# Changes to an antibody against a mycobacterial TUDOR domain protein

The target is the hypervirulence associated protein TUDOR domain-containing protein from Mycobacteriaceae, possibly represented here by a single domain.

Target sequence: MTASDDFKVGDAVYFNYRSASNLEGRIVGVAKQAKTSATTSYEVMPFKKHIHPGEKVPIHRTGAHLRHRST

Starting antibody Fv, numbered sequentially along each chain: VH: EVQLVESGGGLVQPGGSLRLSCAASGFTISKNFMHWVRQAPGKGLEWVGWIYPSSGSTNYADSVKGRFTISADTSKNTAYLQMNSLRAEDTAVYYCARGPNMGYSSSSLLFIFLYWGQGTLVTVSS VL: DIQMTQSPSSLSASVGDRVTITCRASQDINDYLAWYQQKPGKAPKLLIYSADNLGSGVPSRFSGSGSGTDFTLTISSLQPEDFATYYCQQYYNSPLTFGQGTKVEIK

A model of the two together, with the target as the first chain:
Amino acid sequence: MTASDDFKVGDAVYFNYRSASNLEGRIVGVAKQAKTSATTSYEVMPFKKHIHPGEKVPIHRTGAHLRHRST
Amino acid sequence: EVQLVESGGGLVQPGGSLRLSCAASGFTISKNFMHWVRQAPGKGLEWVGWIYPSSGSTNYADSVKGRFTISADTSKNTAYLQMNSLRAEDTAVYYCARGPNMGYSSSSLLFIFLYWGQGTLVTVSS
Amino acid sequence: DIQMTQSPSSLSASVGDRVTITCRASQDINDYLAWYQQKPGKAPKLLIYSADNLGSGVPSRFSGSGSGTDFTLTISSLQPEDFATYYCQQYYNSPLTFGQGTKVEIK
């Protein structure tokens, strides 16, 4: 029942990358802490190799660009 | 070369406590999910929990929540499993385990178990 | 929690046989499924990840298939070193859960 979009290390999330949507990943850190989860930048490790060859992992996304996949 | 070595197992009475160690070498634990998995004699595998040492974040199976605590000391490159209020059903070989390398593989599957220690036996018996 | 049910619990087979083990998830787990081999007194060894990807150094006689809820591990021609217990594991959601195991014995 959480309506919150608060995210923490270990959470499974959906994120978008280029034209692909609903890619899956796991939060492995906080890149830049901000006042809200929506503006905090999280480190996301993708579940699969959906990312362009040579792109650095983990990728960074703010909470506004993440959705909980599950708990 | 990645190696994990569990220690601290032994015989303990119900209601007792025991602390297991998982000494890691060949990598630093700080930005790796470190898992504990147990196996009762003659039984299957059961995931116990994990820690992400750099954040201190943890997660536990319901069967151990409130009784077990996973911690880490990054300066010693070691994870720990503190087991309190032990019960007979906690009798098992306890393994620590880790997934594949994050920045190397085509797949970054953090919650599968590529590296395992040899295990340490905990016996809870009157 | 996602329950993983393996079938059969045990089987007897001869060297050279084709062996098939199944694993069913209580809900859709996409392809977030791994298979492990375990011999007595040893830690498990990863065989398959993402349902059908062979782990490094794993012989090609092992293969995996499936998606969603129904998964299969196949050994195309059983070898003497393949007598072991096999476990499936889902990593779609916490808690991480394993099947109860399938023991493959010599006939």
């Amino acid at each position: 029942m959480t309506a919150s979009d608060d995210f923490k290390v270990g959470d499974a999330v959906y994120f978008n990358y280029r034209s692909a949507s609903n890619l899956e990943g796991r939060i492995v850190g906080v890149a830049k802490q901000a006042k809200t989860s929506a503006t905090t930048s999280y480190e996301v490790m993708p579940f699969k190799k959906h990312i362009h060859p040579g792109e650095k992992v983990p990728i960074h996304r703010t909470g506004a660009h993440l959705r909980h996949r599950s708990t | 070369e990645v190696q994990l070595v569990e220690s601290g197992g032994g015989l303990v009475q119900p209601g007792g406590s025991l602390r297991l160690s998982c000494a890691a070498s060949g990598f630093t634990i700080s930005k790796n999910f470190m898992h504990w998995v147990r196996q009762a004699p003659g039984k299957g595998l059961e995931w116990v929990g994990w820690i992400y040492p750099s954040s201190g974040s943890t997660n536990y199976a319901d069967s151990v929540k409130g009784r077990f605590t996973i911690s880490a000391d990054t300066s010693k490159n070691t994870a720990y499993l503190q087991m309190n209020s032990l019960r007979a059903e906690d009798t098992a070989v306890y393994y620590c385990a880790r997934g594949p390398n994050m920045g190397y593989s085509s797949s970054s599957l953090l919650f599968i178990f590529l590296y395992w220690g040899q295990g340490t036996l905990v016996t809870v018996s009157s | 929690d996602i329950q993983m049910t393996q079938s059969p619990s045990s089987l007897s087979a001869s060297v050279g046989d084709r062996v098939t083990i199944t694993c069913r998830a209580s809900q859709d787990i996409n392809d977030y499924l791994a298979w492990y081999q375990q011999k007595p007194g040893k830690a498990p060894k990863l065989l398959i990840y993402s349902a059908d990807n062979l782990g490094s150094g794993v012989p090609s006689r092992f293969s995996g298939s499936g998606s969603g809820t129904d998964f299969t591990l196949t050994i195309s021609s059983l070898q003497p070193e393949d007598f072991a217990t096999y476990y499936c594991q889902q990593y779609y959601n916490s808690p991480l859960t394993f099947g109860q195991g399938t023991k493959v014995e010599i006939k």

Every structure and outcome described here comes from computation, and none from measurement.

## 1. Light-chain S94K

The change S94K, in CDR-L3, is predicted to be neutral. The serine has no steady contact with the target, whereas the lysine forms a salt bridge with target D11, and heavy-chain S55 also comes to rest against target V9. The new charge pair may bring little because its gain is offset by displacing water and ordering a flexible side chain. The starting design is retained.

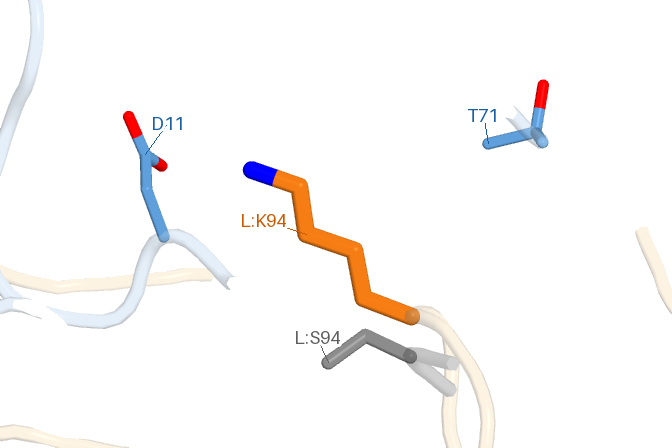
Light-chain S94K with target D11 and T71, showing the old side chain in gray, the new one in orange and target residues in blue. Each close-up shows one of several predicted models, with close polar atoms joined by dashes; the text counts only contacts that most of the models share.

## 2. Light-chain N93D

With N93D, also in CDR-L3, predicted affinity is essentially unchanged. The asparagine hydrogen-bonds to target R69, while the aspartate only grazes it. No salt bridge forms despite the opposite charges, and the original hydrogen bond appears dispensable. The change is not kept.

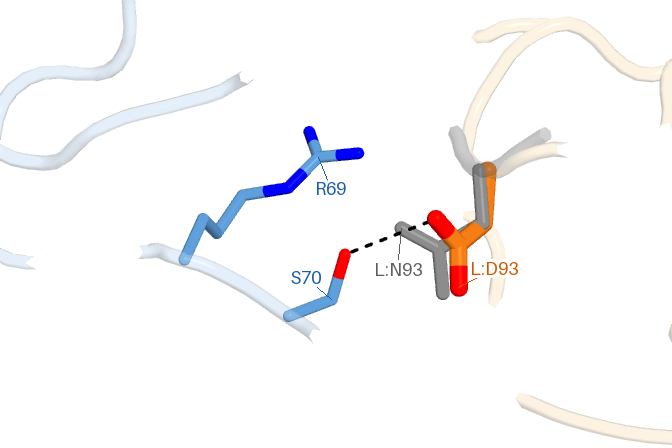
Light-chain N93D with target R69 and S70.

## 3. Light-chain Y92Q

The Y92Q mutant is far inferior to the starting design by the score. This CDR-L3 tyrosine lies against target R69 and hydrogen-bonds to it through its own backbone. With glutamine, no reliable pose emerges, so the new contacts cannot be described. Any residue here retains the backbone, which suggests that the loss concerns the ring, a broad surface well suited to an arginine side chain.

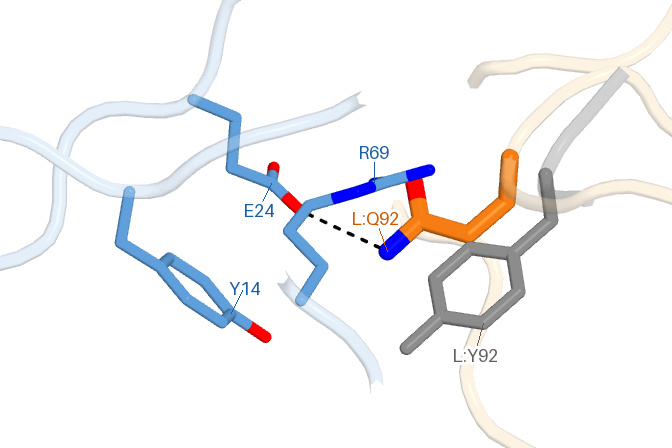
Light-chain Y92Q with target Y14, E24 and R69.

## 4. Heavy-chain T58W and S107A

Together, T58W in CDR-H2 and S107A in CDR-H3 are predicted to be beneficial. T58 has no steady target contact, and the tryptophan just reaches target K8. S107 brushes target F47, whereas the alanine brushes target V28. Heavy-chain S55 gains a contact with target V9, as it does in the neutral S94K mutant.

These light contacts do not explain the improvement, and neither change can be credited alone. Both are carried forward, and this mutant becomes the best design so far.

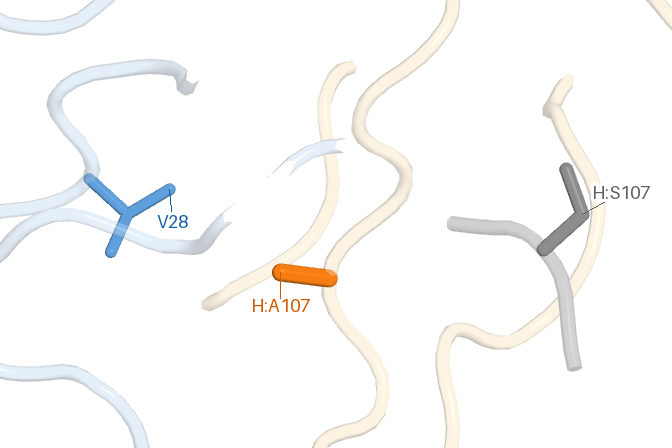
Heavy-chain S107A with target V28, the earlier binder superimposed on the mutant's pose.

## 5. Light-chain Y92D

Predicted affinity decreases sharply with Y92D. In the best design so far, the CDR-L3 tyrosine packs against target R69, and its backbone hydrogen-bonds to target R69 and S70. The aspartate mutant cannot be placed with confidence. As with glutamine, the likely cost is the missing ring, for which a charge complementary to arginine seems no substitute.

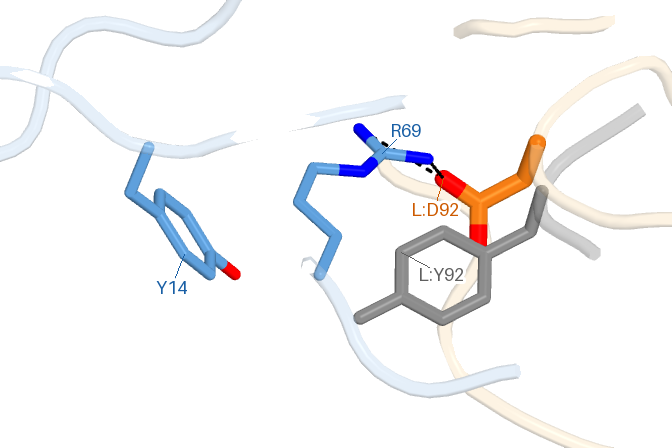
Light-chain Y92D with target Y14 and R69.

## 6. Heavy-chain F111P and light-chain Y92I

Combining heavy-chain F111P with light-chain Y92I is predicted to be strongly deleterious. In CDR-H3, F111 rests against target R26, which the proline scarcely reaches. In CDR-L3, the isoleucine keeps the backbone hydrogen bond to target R69 but loses the packing against it and the bond to target S70.

Each change takes an aromatic ring away from an arginine, and proline may also constrain its loop. Their shares of the loss cannot be separated, and neither is kept.

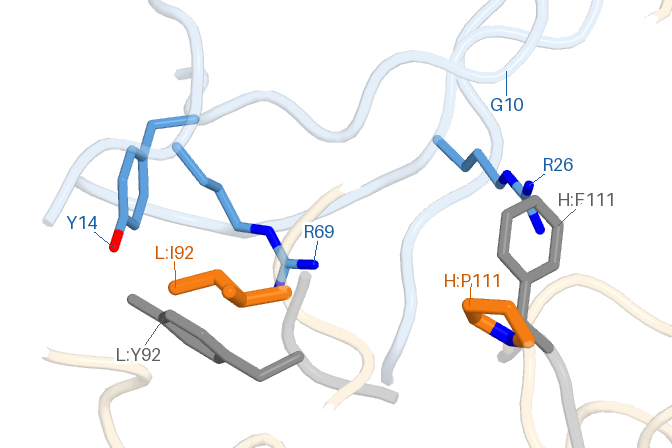
Light-chain Y92I and heavy-chain F111P with target G10, Y14, R26 and R69.

## 7. Heavy-chain S55H

By the score, the CDR-H2 mutant S55H is much inferior to the best design so far. Serine and histidine both contact target V9, and heavy-chain S106 even gains a hydrogen bond to the backbone of target F47. The contacts leave the loss unexplained. One possibility is that the loop accommodates a small side chain more easily than a ring.

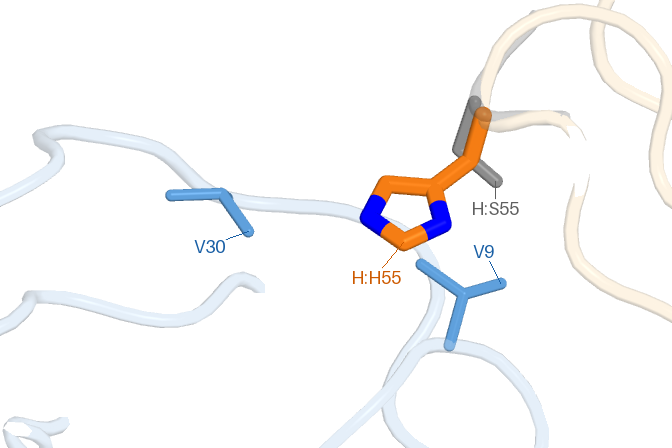
Heavy-chain S55H with target V9 and V30.

## 8. Heavy-chain W50I and light-chain Y91L

When heavy-chain W50I accompanies light-chain Y91L, predicted affinity decreases. In CDR-H2, W50 covers target G10, whereas the isoleucine contacts target V9. In CDR-L3, Y91 only skims target R69, while the leucine hydrogen-bonds through its backbone to target R26.

The pose shifts as well. Heavy-chain F33 leaves target G10 and R26 and gains V28, heavy-chain Y52 loses target V9, and heavy-chain W58 and N59 settle against target K8. Glycine lets a flat ring approach the backbone closely, so losing the tryptophan could unseat the antibody, although the light-chain change may also contribute. Both are discarded.

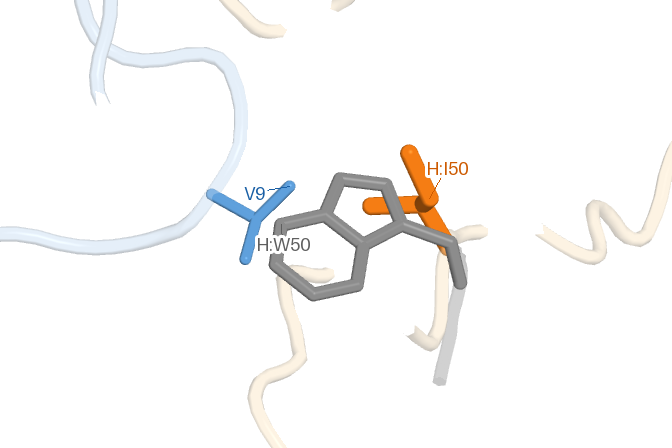
Heavy-chain W50I with target V9, the earlier binder superimposed on the mutant's pose.

## 9. Heavy-chain Y52F and light-chain Y32W

The mutant carrying heavy-chain Y52F and light-chain Y32W is inferior by the score. Y52, in CDR-H2, packs against target V9 and V28 and hydrogen-bonds to the V28 backbone. Phenylalanine keeps only the V9 contact, although heavy-chain M102 now meets target V28.

Y32, in CDR-L1, hydrogen-bonds to target E24 and R69 and lies against both of them and target F47. Tryptophan keeps only the F47 contact. Both positions remain aromatic but lose their hydrogen bonds, which suggests that a tyrosine hydroxyl matters at one or both.

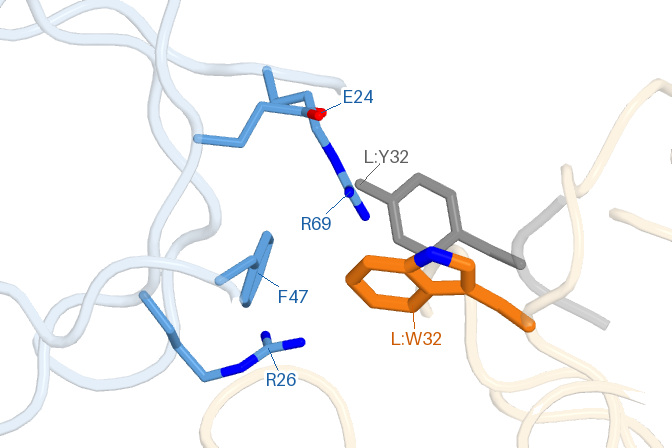
Light-chain Y32W with target E24, R26, F47 and R69.

## 10. Heavy-chain S57D and light-chain Y32V

Heavy-chain S57D with light-chain Y32V brings a large decrease in predicted affinity. S57, in CDR-H2, touches target V9 and hydrogen-bonds to its backbone, while light-chain Y32 spans target E24, F47 and R69. The mutant's pose is too uncertain to assign contacts. Aspartate lacks serine's hydroxyl donor, and valine has neither the reach nor the polar tip of tyrosine, so either change could be responsible.

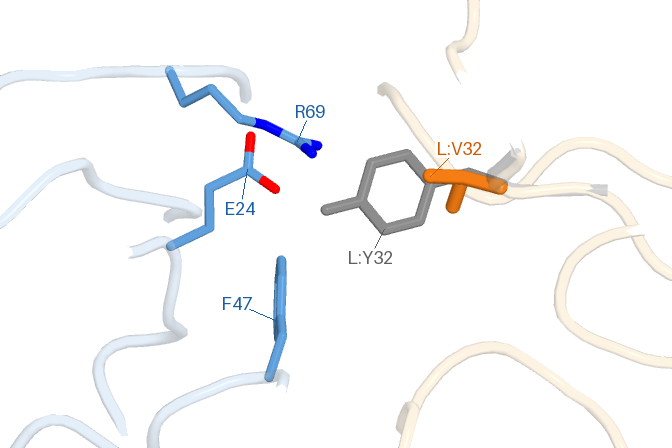
Light-chain Y32V with target E24, F47 and R69, the mutant superimposed on the earlier design's pose.

## 11. Light-chain Y32D

On its own, Y32D in CDR-L1 is predicted to be highly deleterious. The tyrosine's hydrogen bonds and packing around target E24, F47 and R69 give way to a marginal contact with R69. Elsewhere, heavy-chain M102 gains target V28 and heavy-chain Y104 loses target V57. Aspartate is probably too short to span this site, and it may also be repelled by target E24.

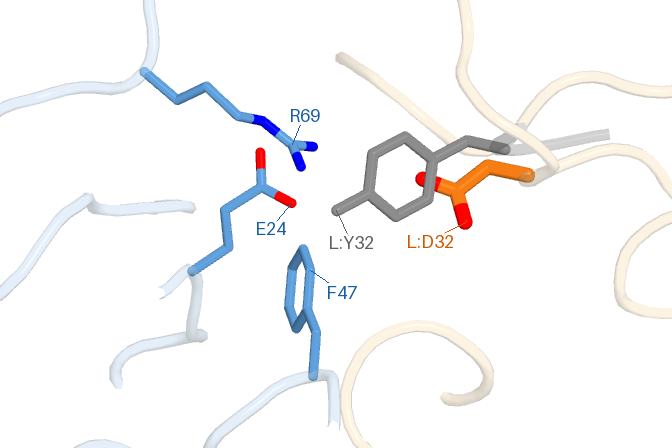
Light-chain Y32D with target E24, F47 and R69.

## 12. Heavy-chain S57E and light-chain Y92Q

Pairing heavy-chain S57E with light-chain Y92Q gives a far inferior mutant by the score. The glutamate lies against target K8 and V9 but lacks the serine's hydrogen bond to the V9 backbone. The glutamine retains the backbone bond to target R69 while losing the packing there and the bond to target S70. Heavy-chain Y104 also parts from target V57.

Y92Q alone causes a large predicted loss in the starting design, so it could account for this result, leaving the effect of S57E unresolved.

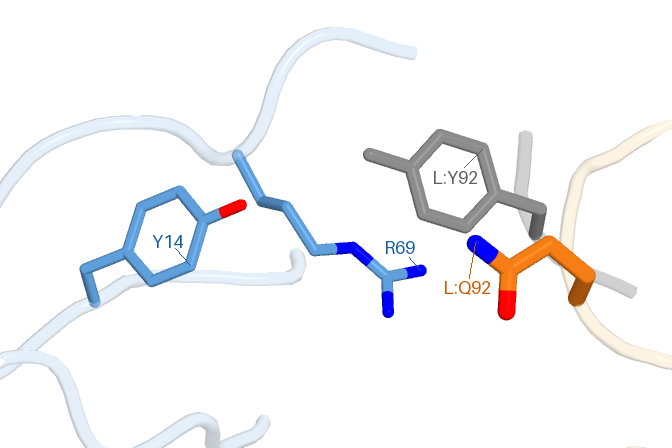
Light-chain Y92Q with target Y14 and R69.

## 13. Light-chain Y32N

Predicted affinity decreases steeply with Y32N in CDR-L1. The tyrosine bridges target E24, F47 and R69, whereas the asparagine mutant has no dependable pose. Asparagine is uncharged, so repulsion cannot be the general explanation at this position. A reading that fits all four replacements is that the site needs both an aromatic ring and a hydroxyl at its far end.

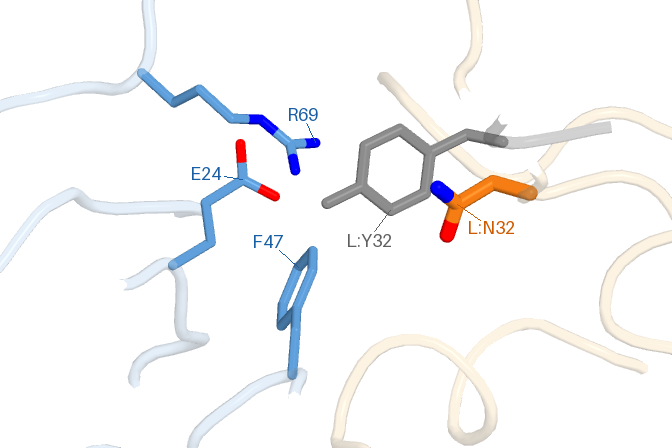
Light-chain Y32N with target E24, F47 and R69.

## 14. Heavy-chain L109F

The L109F mutant, changed in CDR-H3, is superior to the best design so far by the score. Leucine and phenylalanine both hydrogen-bond through the backbone to target R26 and pack against target M45 and F47. Since the partners are the same, the gain probably lies in the fit: a larger, flatter side chain may cover the methionine and the neighbouring ring more completely. The change is carried forward alongside heavy-chain T58W and S107A.

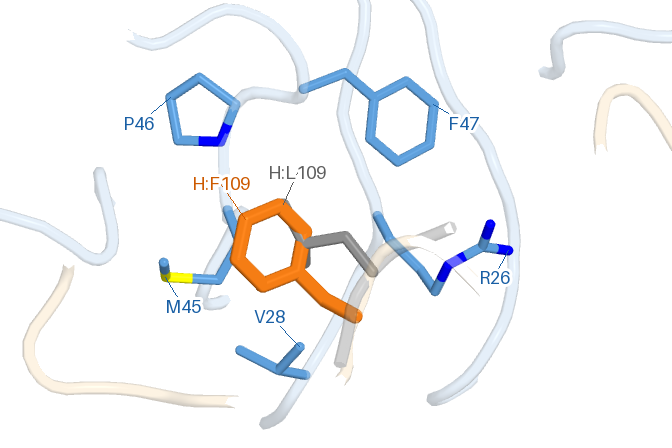
Heavy-chain L109F with target R26, V28, M45, P46 and F47.

## 15. Heavy-chain Y52F and F109L

Making Y52F in CDR-H2 together with the reversion F109L in CDR-H3 is predicted to be deleterious. F52 still packs against target V9 and V28 but cannot hydrogen-bond to the V28 backbone. L109 keeps the same partners as the phenylalanine, and light-chain Y32 gains packing against target R69. The reversion undoes a predicted gain and may suffice to explain the result, so the cost of the missing hydroxyl remains uncertain. Neither change is kept.

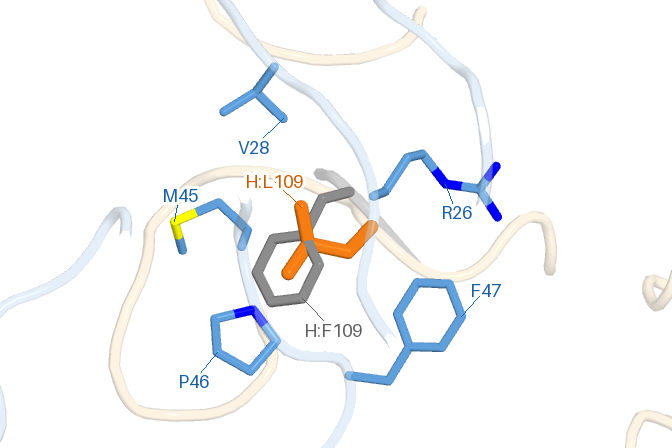
Heavy-chain F109L with target R26, V28, M45, P46 and F47.

## The final design and what the predictions favor

The best design overall is mutant 14, with heavy-chain T58W, S107A and L109F and an unchanged light chain. It is far superior to the starting design by the score, and its interface is predicted with confidence.

Final sequence: VH: EVQLVESGGGLVQPGGSLRLSCAASGFTISKNFMHWVRQAPGKGLEWVGWIYPSSGSWNYADSVKGRFTISADTSKNTAYLQMNSLRAEDTAVYYCARGPNMGYSSASFLFIFLYWGQGTLVTVSS VL: DIQMTQSPSSLSASVGDRVTITCRASQDINDYLAWYQQKPGKAPKLLIYSADNLGSGVPSRFSGSGSGTDFTLTISSLQPEDFATYYCQQYYNSPLTFGQGTKVEIK

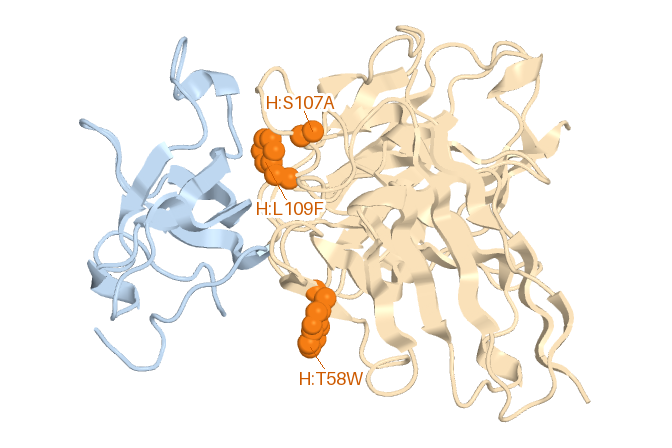
The final complex, with the target in pale blue, the binder in pale orange and side chains that differ from the start as orange spheres.

The predictions favor aromatic side chains over much of this surface. The clearest cases are two light-chain tyrosines: Y32, which hydrogen-bonds to target E24 and packs against E24 and F47, and Y92, which lies against target R69. Beside them, light-chain D31 forms a salt bridge with target K48, though its importance is untested.

On the hydrophobic patch at target M45 and F47, phenylalanine is favored over leucine at heavy-chain 109. Heavy-chain L110 adds to the cover of target F47, Y104 meets target M45, K49 and V57, and F111 rests on target R26.

Around target V9, G10 and V28, the modelled interface uses the rings of heavy-chain F33, W50 and Y52 and the small side chains of S55 and S57. Serine is strongly favored over histidine at 55. The support for W50, Y52, S57 and F111 comes only from combined changes, as does that for heavy-chain W58 and A107, while F33 is never varied.

Above all, the predictions argue against replacing the two light-chain tyrosines with smaller polar or acidic residues, even beside an arginine. New charges at light-chain 93 and 94 bring no predicted gain. What they favor is keeping the rings and their hydrogen bonds while filling out an existing hydrophobic contact.